Reshaping a nanobody against a bacterial amidase

The target is an N-acetylmuramoyl-L-alanine amidase from Thermoactinomycetaceae: MERRICIDPGHGGADTGVIAFGLEEKEICLDIACRVREYLSMQGVEGRLTRSEDVALTWLERARRAEEFEAEVMISLHLSGSSDHQDSGFESYIGGCAGLTERSLQSWLHNHIAAFFRPFGIWDRGKKYDSTGAFPLLDEAVCPVIQLQLFFLTHPEEKRWCRHRPFREALAYAIAEGAIALLQQKSVK

The starting binder is a nanobody of 119 residues: EVQLLESGGGLVQPGGSLRLSCAASGRTFSLLIMAWFRQAPGKERELVSEISISGSTHYADSVKGRFTISRDNSKNTLYLQMNSLKPEDTAVYYCNAITLRGFNFEYYWGQGTLVTVSS

Here is the predicted structure of the unmutated complex.
């Protein structure tokens, strides 16, 4: 049975996400998502993007595409932004209604990625829950969804790493490895 | 340690074609980006083209449309197809690879292969 992961690059089309320093969240998320899919494929894991081009999607459409794909998990990619350009770091979210299974999956993926970020000076803001329902996708999708807020595009040092092509490749590799490890945990009984 | 070995250089007439290869061997971590650089006599080494493990490519303006970079990730082998060669393409061509070892990006270079384009 081939393992299946849905990769959800945030925003798209007229929804740019965060814009800072001439960079757009939607473009960075798509680029990283494509790299993650390729790494998954190299490891025998089937990855599907909710979008593979610059188009807008609703959270409902993202959920339906993951369901059609029969994804075991969805990993949603986002960047953070703040009017305080000193805000920085990596964080992840699961839904406010998430149970122990989703919390365990979040921990495996989050901790793997946080370890990757540490030597680059991107600190760990922690694992969080969407208690206010700001991200309906997290509770409404059929499969577990983990949303990654990879780093702050508005932070001058963190955005510098995002321009560094080897960093994007290494980050995509870390996300893919974390996702594979997460799948192995789902299989253990 | 990664070792890079270039091959395929030689003498060719203007308008001709050559295909360069670079094989990576040794203990190979993920080769995140592989690239071709060149150094003409009396000039600084310059980037010709690069390709990431995800397939993302970049080309110097002077070679766009004439050169094609590719890689075979299963063999950790990099290629450069050079068409419509000009005398100004004469240079030693170097293979470059970038890995992440532990927490540091490491850069590896080959010994180079000479390409001469002359009448």
């Amino acid at each position: 049975m081939e393992r299946r992961i849905c990769i959800d690059p945030g925003h798209g089309g007229a929804d740019t996400g965060v814009i800072a320093f001439g960079l757009e969240e939607k473009e960075i998320c798509l680029d990283i998502a494509c790299r993650v899919r390729e790494y998954l494929s190299m490891q025998g894991v089937e990855g599907r993007l909710t979008r593979s081009e610059d188009v807008a999607l609703t959270w409902l459409e993202r959920a339906r595409r993951a369901e059609e794909f029969e994804a075991e998990v969805m990993i949603s990619l986002h960047l953070s932004g703040s009017s305080d350009h000193q805000d920085s770091g990596f964080e992840s979210y699961i839904g406010g209604c998430a149970g122990l299974t989703e919390r365990s999956l979040q921990s495996w993926l989050h901790n793997h990625i946080a370890a990757f970020f540490r030597p680059f000076g991107i600190w760990d803001r922690g694992k969080k829950y969407d208690s206010t329902g700001a991200f309906p996708l997290l509770d409404e999708a059929v499969c577990p969804v983990i949303q990654l807020q990879l780093f702050f595009l508005t932070h001058p040092e963190e955005k510098r790493w995002c321009r560094h092509r080897p960093f994007r490749e290494a980050l995509a590799y870390a996300i893919a490895e974390g996702a594979i490890a997460l799948l192995q945990q789902k299989s253990v009984k | 340690e990664v070792q890079l070995l270039e091959s395929g250089g030689g003498l060719v007439q203007p308008g001709g074609s050559l295909r360069l290869s670079c094989a990576a061997s040794g203990r190979t971590f993920s080769l995140l980006i592989m690239a071709w650089f060149r150094q003409a006599p009396g000039k600084e080494r310059e980037l010709v083209s690069e390709i990431s493990i995800s397939g993302s490519t970049h080309y110097a303006d002077s070679v766009k449309g004439r050169f094609t970079i590719s890689r075979d990730n299963s063999k950790n082998t990099l290629y450069l197809q050079m068409n419509s060669l000009k005398p100004e393409d004469t240079a030693v061509y170097y293979c470059n690879a970038i890995t992440l070892r532990g927490f540091n990006f490491e850069y590896y270079w080959g010994q180079g292969t000479l390409v001469t384009v002359s009448s």

The site was mostly helical. On the target, D31 to M42 formed one side, A115 to F120 another, and W161 to Y173 ran between them. The binder's CDR1 rested on R165, P166, E169 and A170, its CDR2 hydrogen bonded to E169, and its CDR3 lay against P119, F120 and their neighbours. Residues are numbered sequentially along each chain, without an antibody scheme.

All structures and binding outcomes here were computed, and none has been measured. Each design was compared with the parent, meaning the best design up to that point.

The first design, S54→N with F103→Y, rendered the binder far less potent in the prediction. Binder S54 had touched the target's R35 and hydrogen bonded to E169, while F103 had rested on the target's P119. Both replacements were bulkier, but no reliable pose emerged to show whether either was crowded.

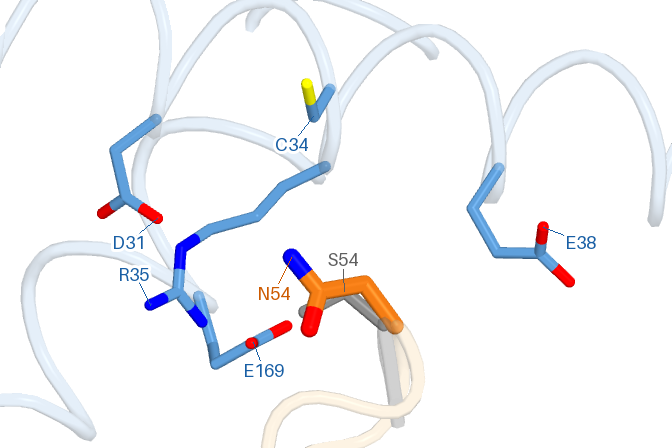
S54→N near target R35 and E169, overlaid on the parent's pose, with the old side chain gray, the new one orange and target residues blue. Only one of the repeated predictions is pictured each time, with dashes for its possible hydrogen bonds; some don't hold up in repeat predictions, and the text doesn't count them.

Upon L32→M and F105→L, the complex was predicted to form far less readily, and its geometry became uncertain. Binder L32 had lain against the target's E169 and A170, and F105 against F120, H164, P166, F167 and A170. Leucine may have been too small for that broad patch, though the methionine could also have contributed.

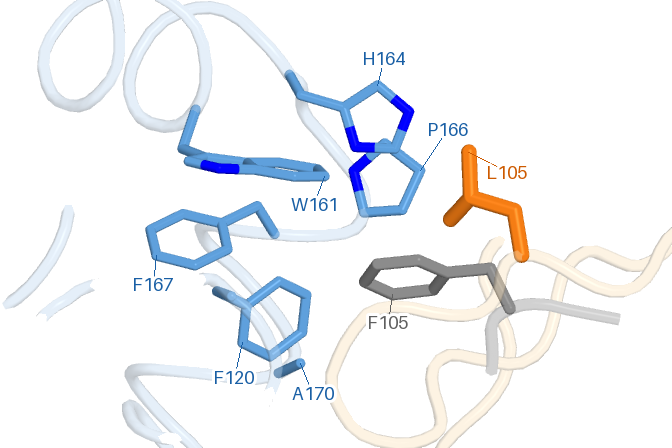
F105→L on the parent's pose, among target F120, H164, P166 and F167.

The next design combined L32→I, I33→N, H58→Y and I98→V, and the computed consequence was a gain in binding. Binder I32 shifted from the target's E169 and A170 to P166, N33 kept P166 but left R165, and V98 stayed on P166. Y58 lay against the target's R165, which histidine had only grazed.

Elsewhere, the backbone at binder positions 53 and 54 gained hydrogen bonds to the target's E169, and S54 reached Y39, while F105 lost A170. A better seated CDR2 may explain the gain, though no single substitution can be credited. All four were carried forward.

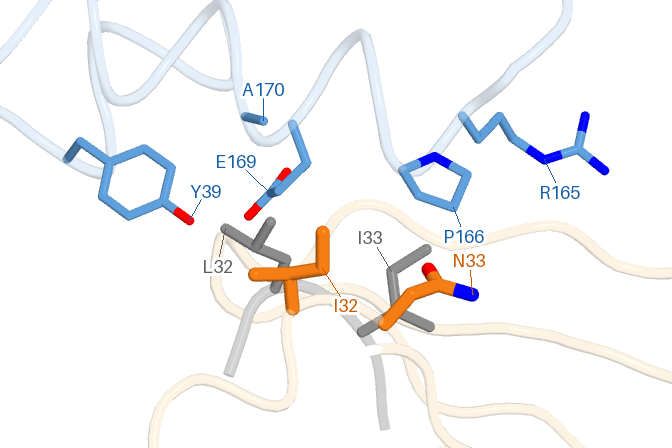
L32→I and I33→N beside target R165, P166, E169 and A170.

S52→K with S56→Q left the binder far less potent in the model, with no dependable pose. Binder S52 had hydrogen bonded to the target's E169, and S56 to R35. Lysine might seem a natural partner for glutamate, but a long side chain probably fits poorly where a short hydroxyl already reaches.

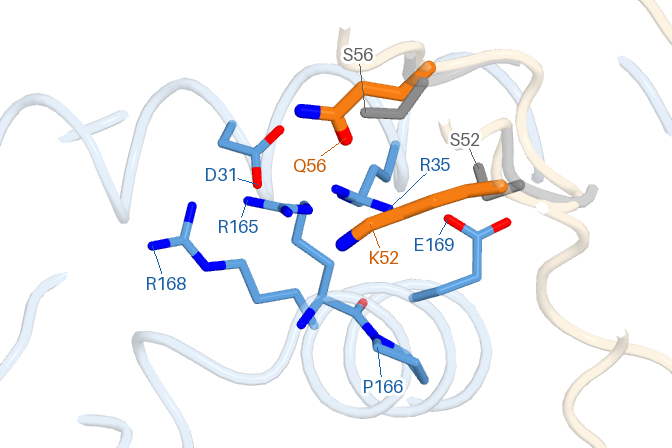
S52→K and S56→Q on the parent's pose, near target R35 and E169.

Upon E50→S and I53→H, the complex was expected to form much less readily. Binder E50 had made a salt bridge with the target's R165, and I53 had covered Y39 and M42. Serine cannot replace that charge pair, a plausible cost, although without a trustworthy pose the histidine's part remained unknown.

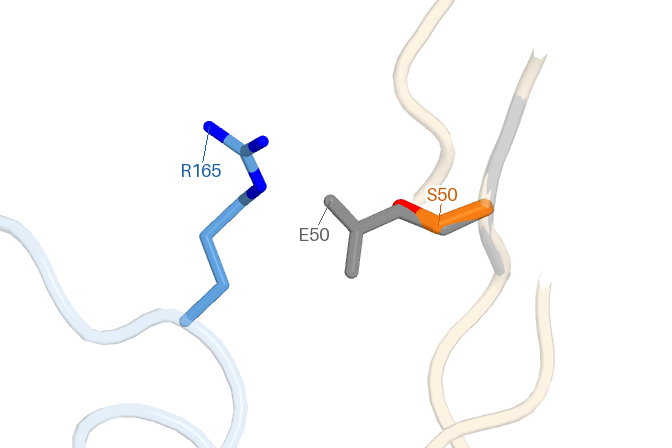
E50→S on the parent's pose, facing target R165.

For I32→R with S52→G, the prediction was a large loss, and the binder found no convincing placement. Arginine put a long, charged side chain where binder I32 had met the target's nonpolar P166. Glycine removed the hydroxyl that had bonded to the target's E169. Either could have hurt.

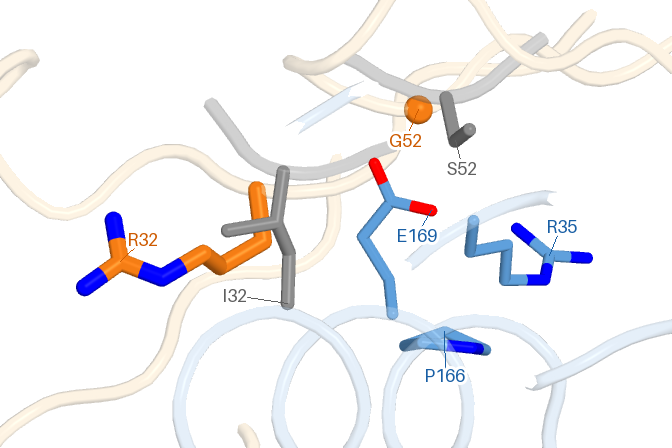
I32→R and S52→G near target R35, P166 and E169.

S52→Q with Y58→E made the modelled binder far less potent. Glutamine lengthened the side chain facing the target's E169, and glutamate removed the ring lying on R165. An acid might have paired with that arginine, but binder E50 already did so, and no firm pose supported a second pairing.

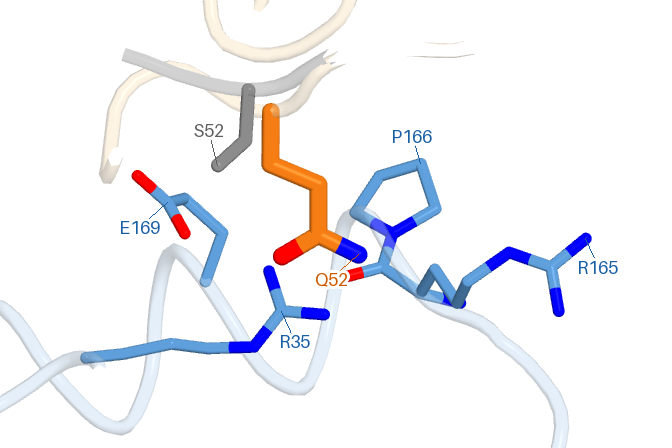
S52→Q on the parent's pose, near target R165, P166 and E169.

With S56→D and F103→V, the computed complex formed far less readily and could not be placed with confidence. Binder S56 had bonded to the target's R35, but the target's D31 was also nearby and might have repelled an aspartate. Valine, meanwhile, offered less surface to the target's P119 than F103 had.

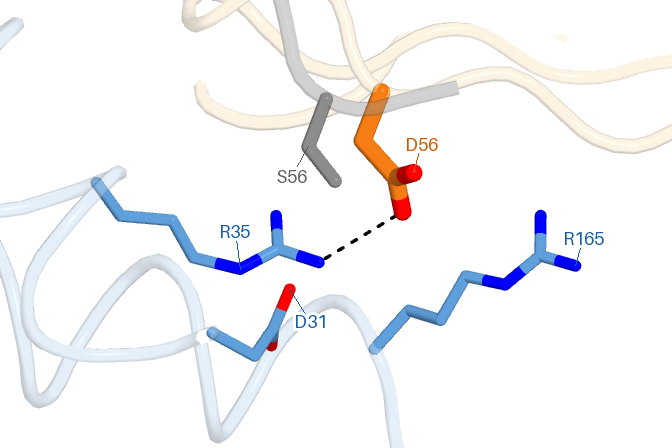
S56→D beside target D31, R35 and R165.

Pairing S54→N with Y58→Q brought a large predicted loss and an unresolved pose. In this parent, binder S54 nestled against the target's R35, E38 and Y39 and held E169 through both backbone and side chain. Asparagine may not have fitted there, and glutamine gave up the ring contact with the target's R165.

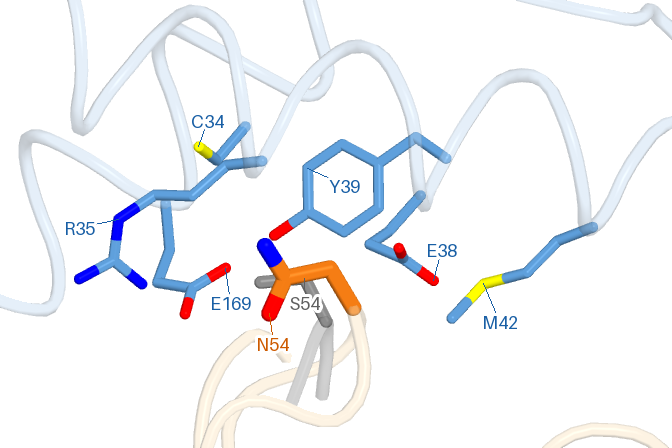
S54→N among target R35, E38, Y39 and E169.

S52→G with F105→Y rendered the binder less potent in the prediction. Binder G52 lost the hydrogen bond to the target's E169 and hardly reached it. Y105 kept the target's F120, P166 and F167, traded H164 for A170, and bonded to the backbone of F167.

Binder S30 gained a hydrogen bond to the target's Y173 and I32 moved to E169 and A170, but S54 and S56 lost packing on Y39 and R35 respectively. The new bonds apparently did not make up for a looser CDR2. Since G52 allowed a defined pose here, R32 may have deepened the earlier loss.

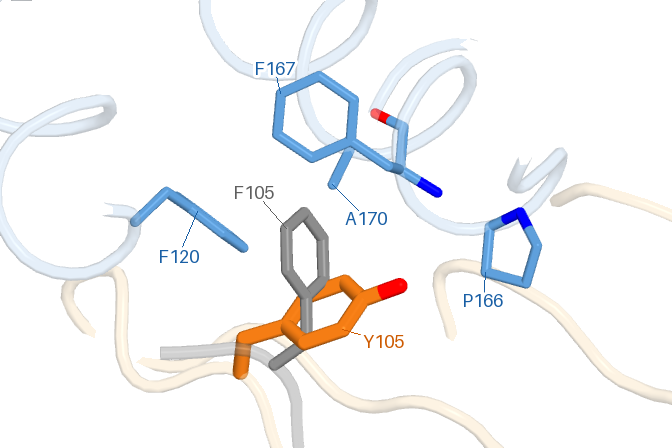
F105→Y among target F120, P166, F167 and A170, with the parent overlaid on the new pose.

Upon S52→P, I53→V, S56→Q and Y107→Q, the complex was predicted to form far less readily. Binder S52, S56 and Y107 had hydrogen bonded to the target's E169, R35 and H164 respectively, and I53 had covered Y39 and M42. Proline removed a hydroxyl and could have distorted CDR2, but with four changes and no credible pose, the cause stayed open.

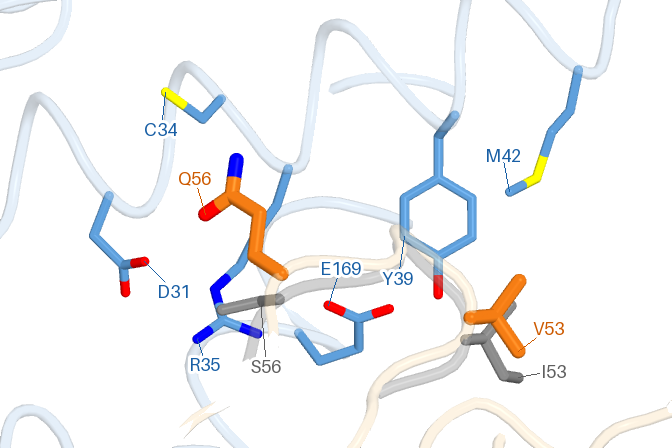
I53→V and S56→Q near target R35, Y39, M42 and E169.

The computed consequence of I53→R with L100→F was a gain. Binder R53 gave up the target's M42 but kept Y39 and the backbone bond to E169. Where binder L100 had touched only the target's F120, F100 also reached F116 and A170. Binder F103 picked up F116 too, and F105 regained A170.

The larger ring seems to have completed an aromatic cluster, although its effect was not separated from the arginine's. Both substitutions entered the parent.

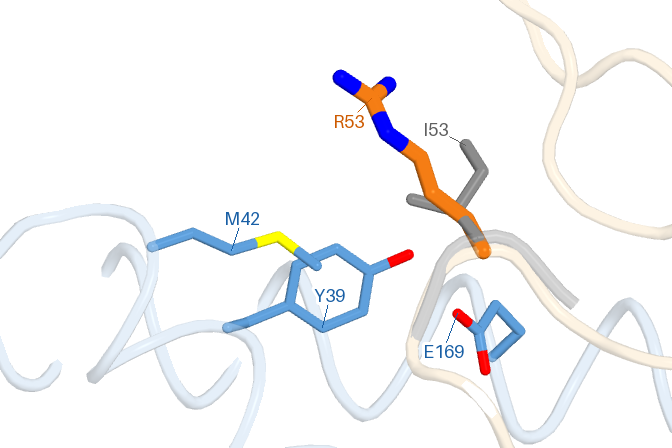
I53→R beside target Y39, M42 and E169.

S54→N with F105→Y made the binder far less potent in the model, leaving no reliable pose. The substitutions altered binder S54, bonded to the target's E169, and F105, spread across the patch around F167. Y105 had been accommodated in an earlier complex, whereas every design carrying N54 fell sharply. That pointed toward the asparagine, though it was never tried alone.

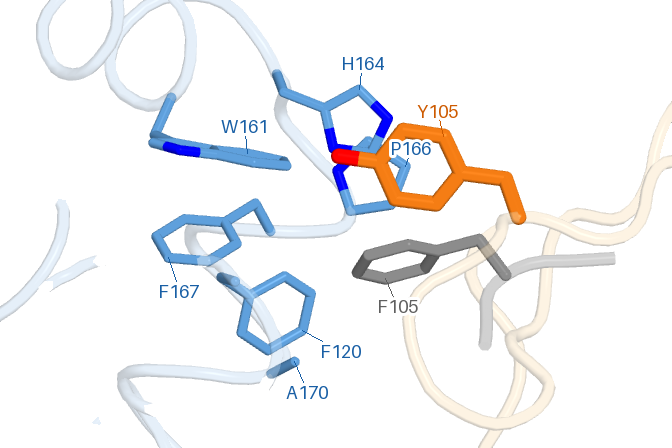
F105→Y on the parent's pose, near target F120, H164, P166 and F167.

Upon L31→I and S56→I, the complex was expected to form more readily. Binder position 31 made no lasting target contact before or after. Binder S56, by then hydrogen bonded to the target's D31 and R35, gave way to an isoleucine packed against C34 and R35. Binder I32 also moved from the target's P166 to E169 and A170, and S54 left R35.

Nonpolar packing may suit position 56 better than hydrogen bonds that compete with water, though I31 could have helped indirectly. Both substitutions were kept.

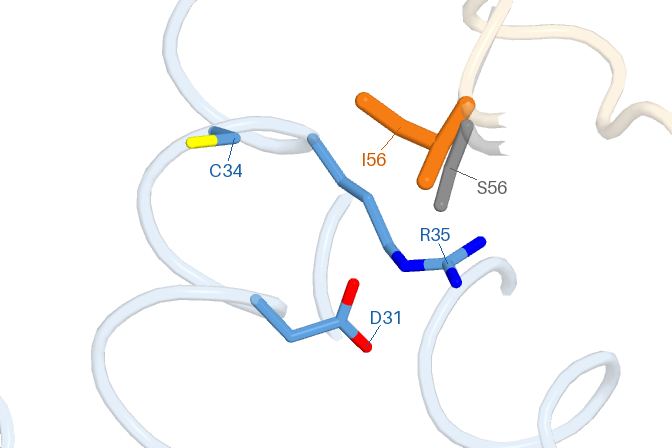
S56→I against target D31, C34 and R35.

For R101→F with E106→D, the prediction showed essentially no difference in complex formation. Neither CDR3 position touched the target consistently, before or after, which probably explains the indifference. The parent stayed as it was.

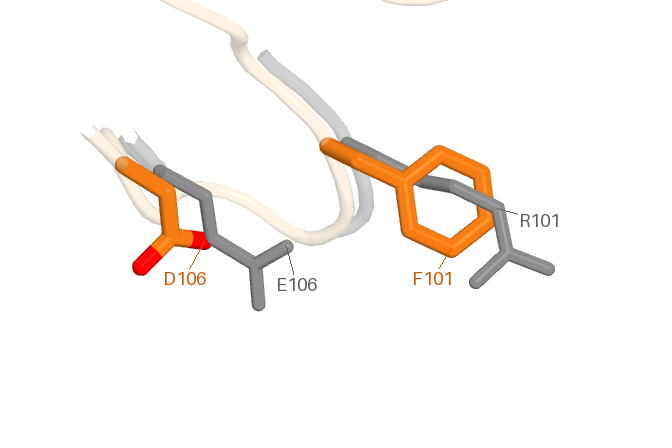
R101→F and E106→D, with no target residue close enough to be drawn.

The best design overall thus carried L31→I, L32→I, I33→N, I53→R, S56→I, H58→Y, I98→V and L100→F. It was predicted to bind far better than the starting nanobody, with a confidently modelled interface: EVQLLESGGGLVQPGGSLRLSCAASGRTFSIINMAWFRQAPGKERELVSEISRSGITYYADSVKGRFTISRDNSKNTLYLQMNSLKPEDTAVYYCNAVTFRGFNFEYYWGQGTLVTVSS

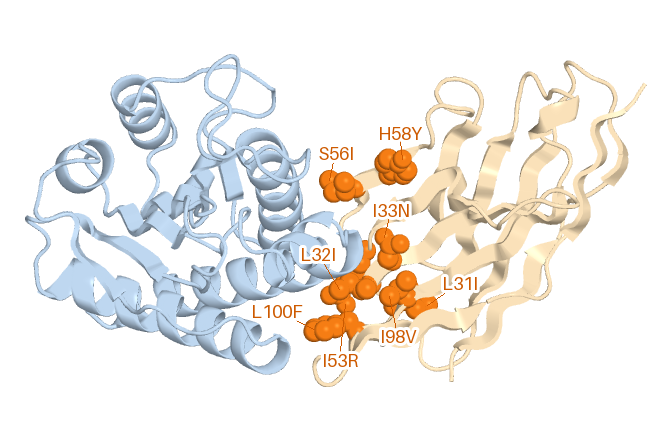
The final complex, with the target pale blue, the binder pale orange and side chains changed from the start as orange spheres.

For this target, the predictions favor a precise polar grip flanked by packing. The target's E169 was held by small serines at binder positions 52 and 54 and by the backbone at 53 and 54. Its R165 took an acid at binder position 50 and a tyrosine at 58. Binder R53 packed on and hydrogen bonded to the target's Y39, and Y107 bonded to H164.

The favored packing came from phenylalanines at binder positions 100, 103 and 105, covering the target's F116, P119, F120, P166, F167 and A170. Compact side chains suited the rest: binder I56 on the target's C34 and R35, I32 on E169 and A170, and N33 and V98 on P166.

Since substitutions always came in groups, the warnings are inferences. The predictions argue against replacing binder S52, enlarging S54, removing the charge at 50, putting arginine at 32 or glutamine or aspartate at 56, and giving up the rings at 58, 103 and 105.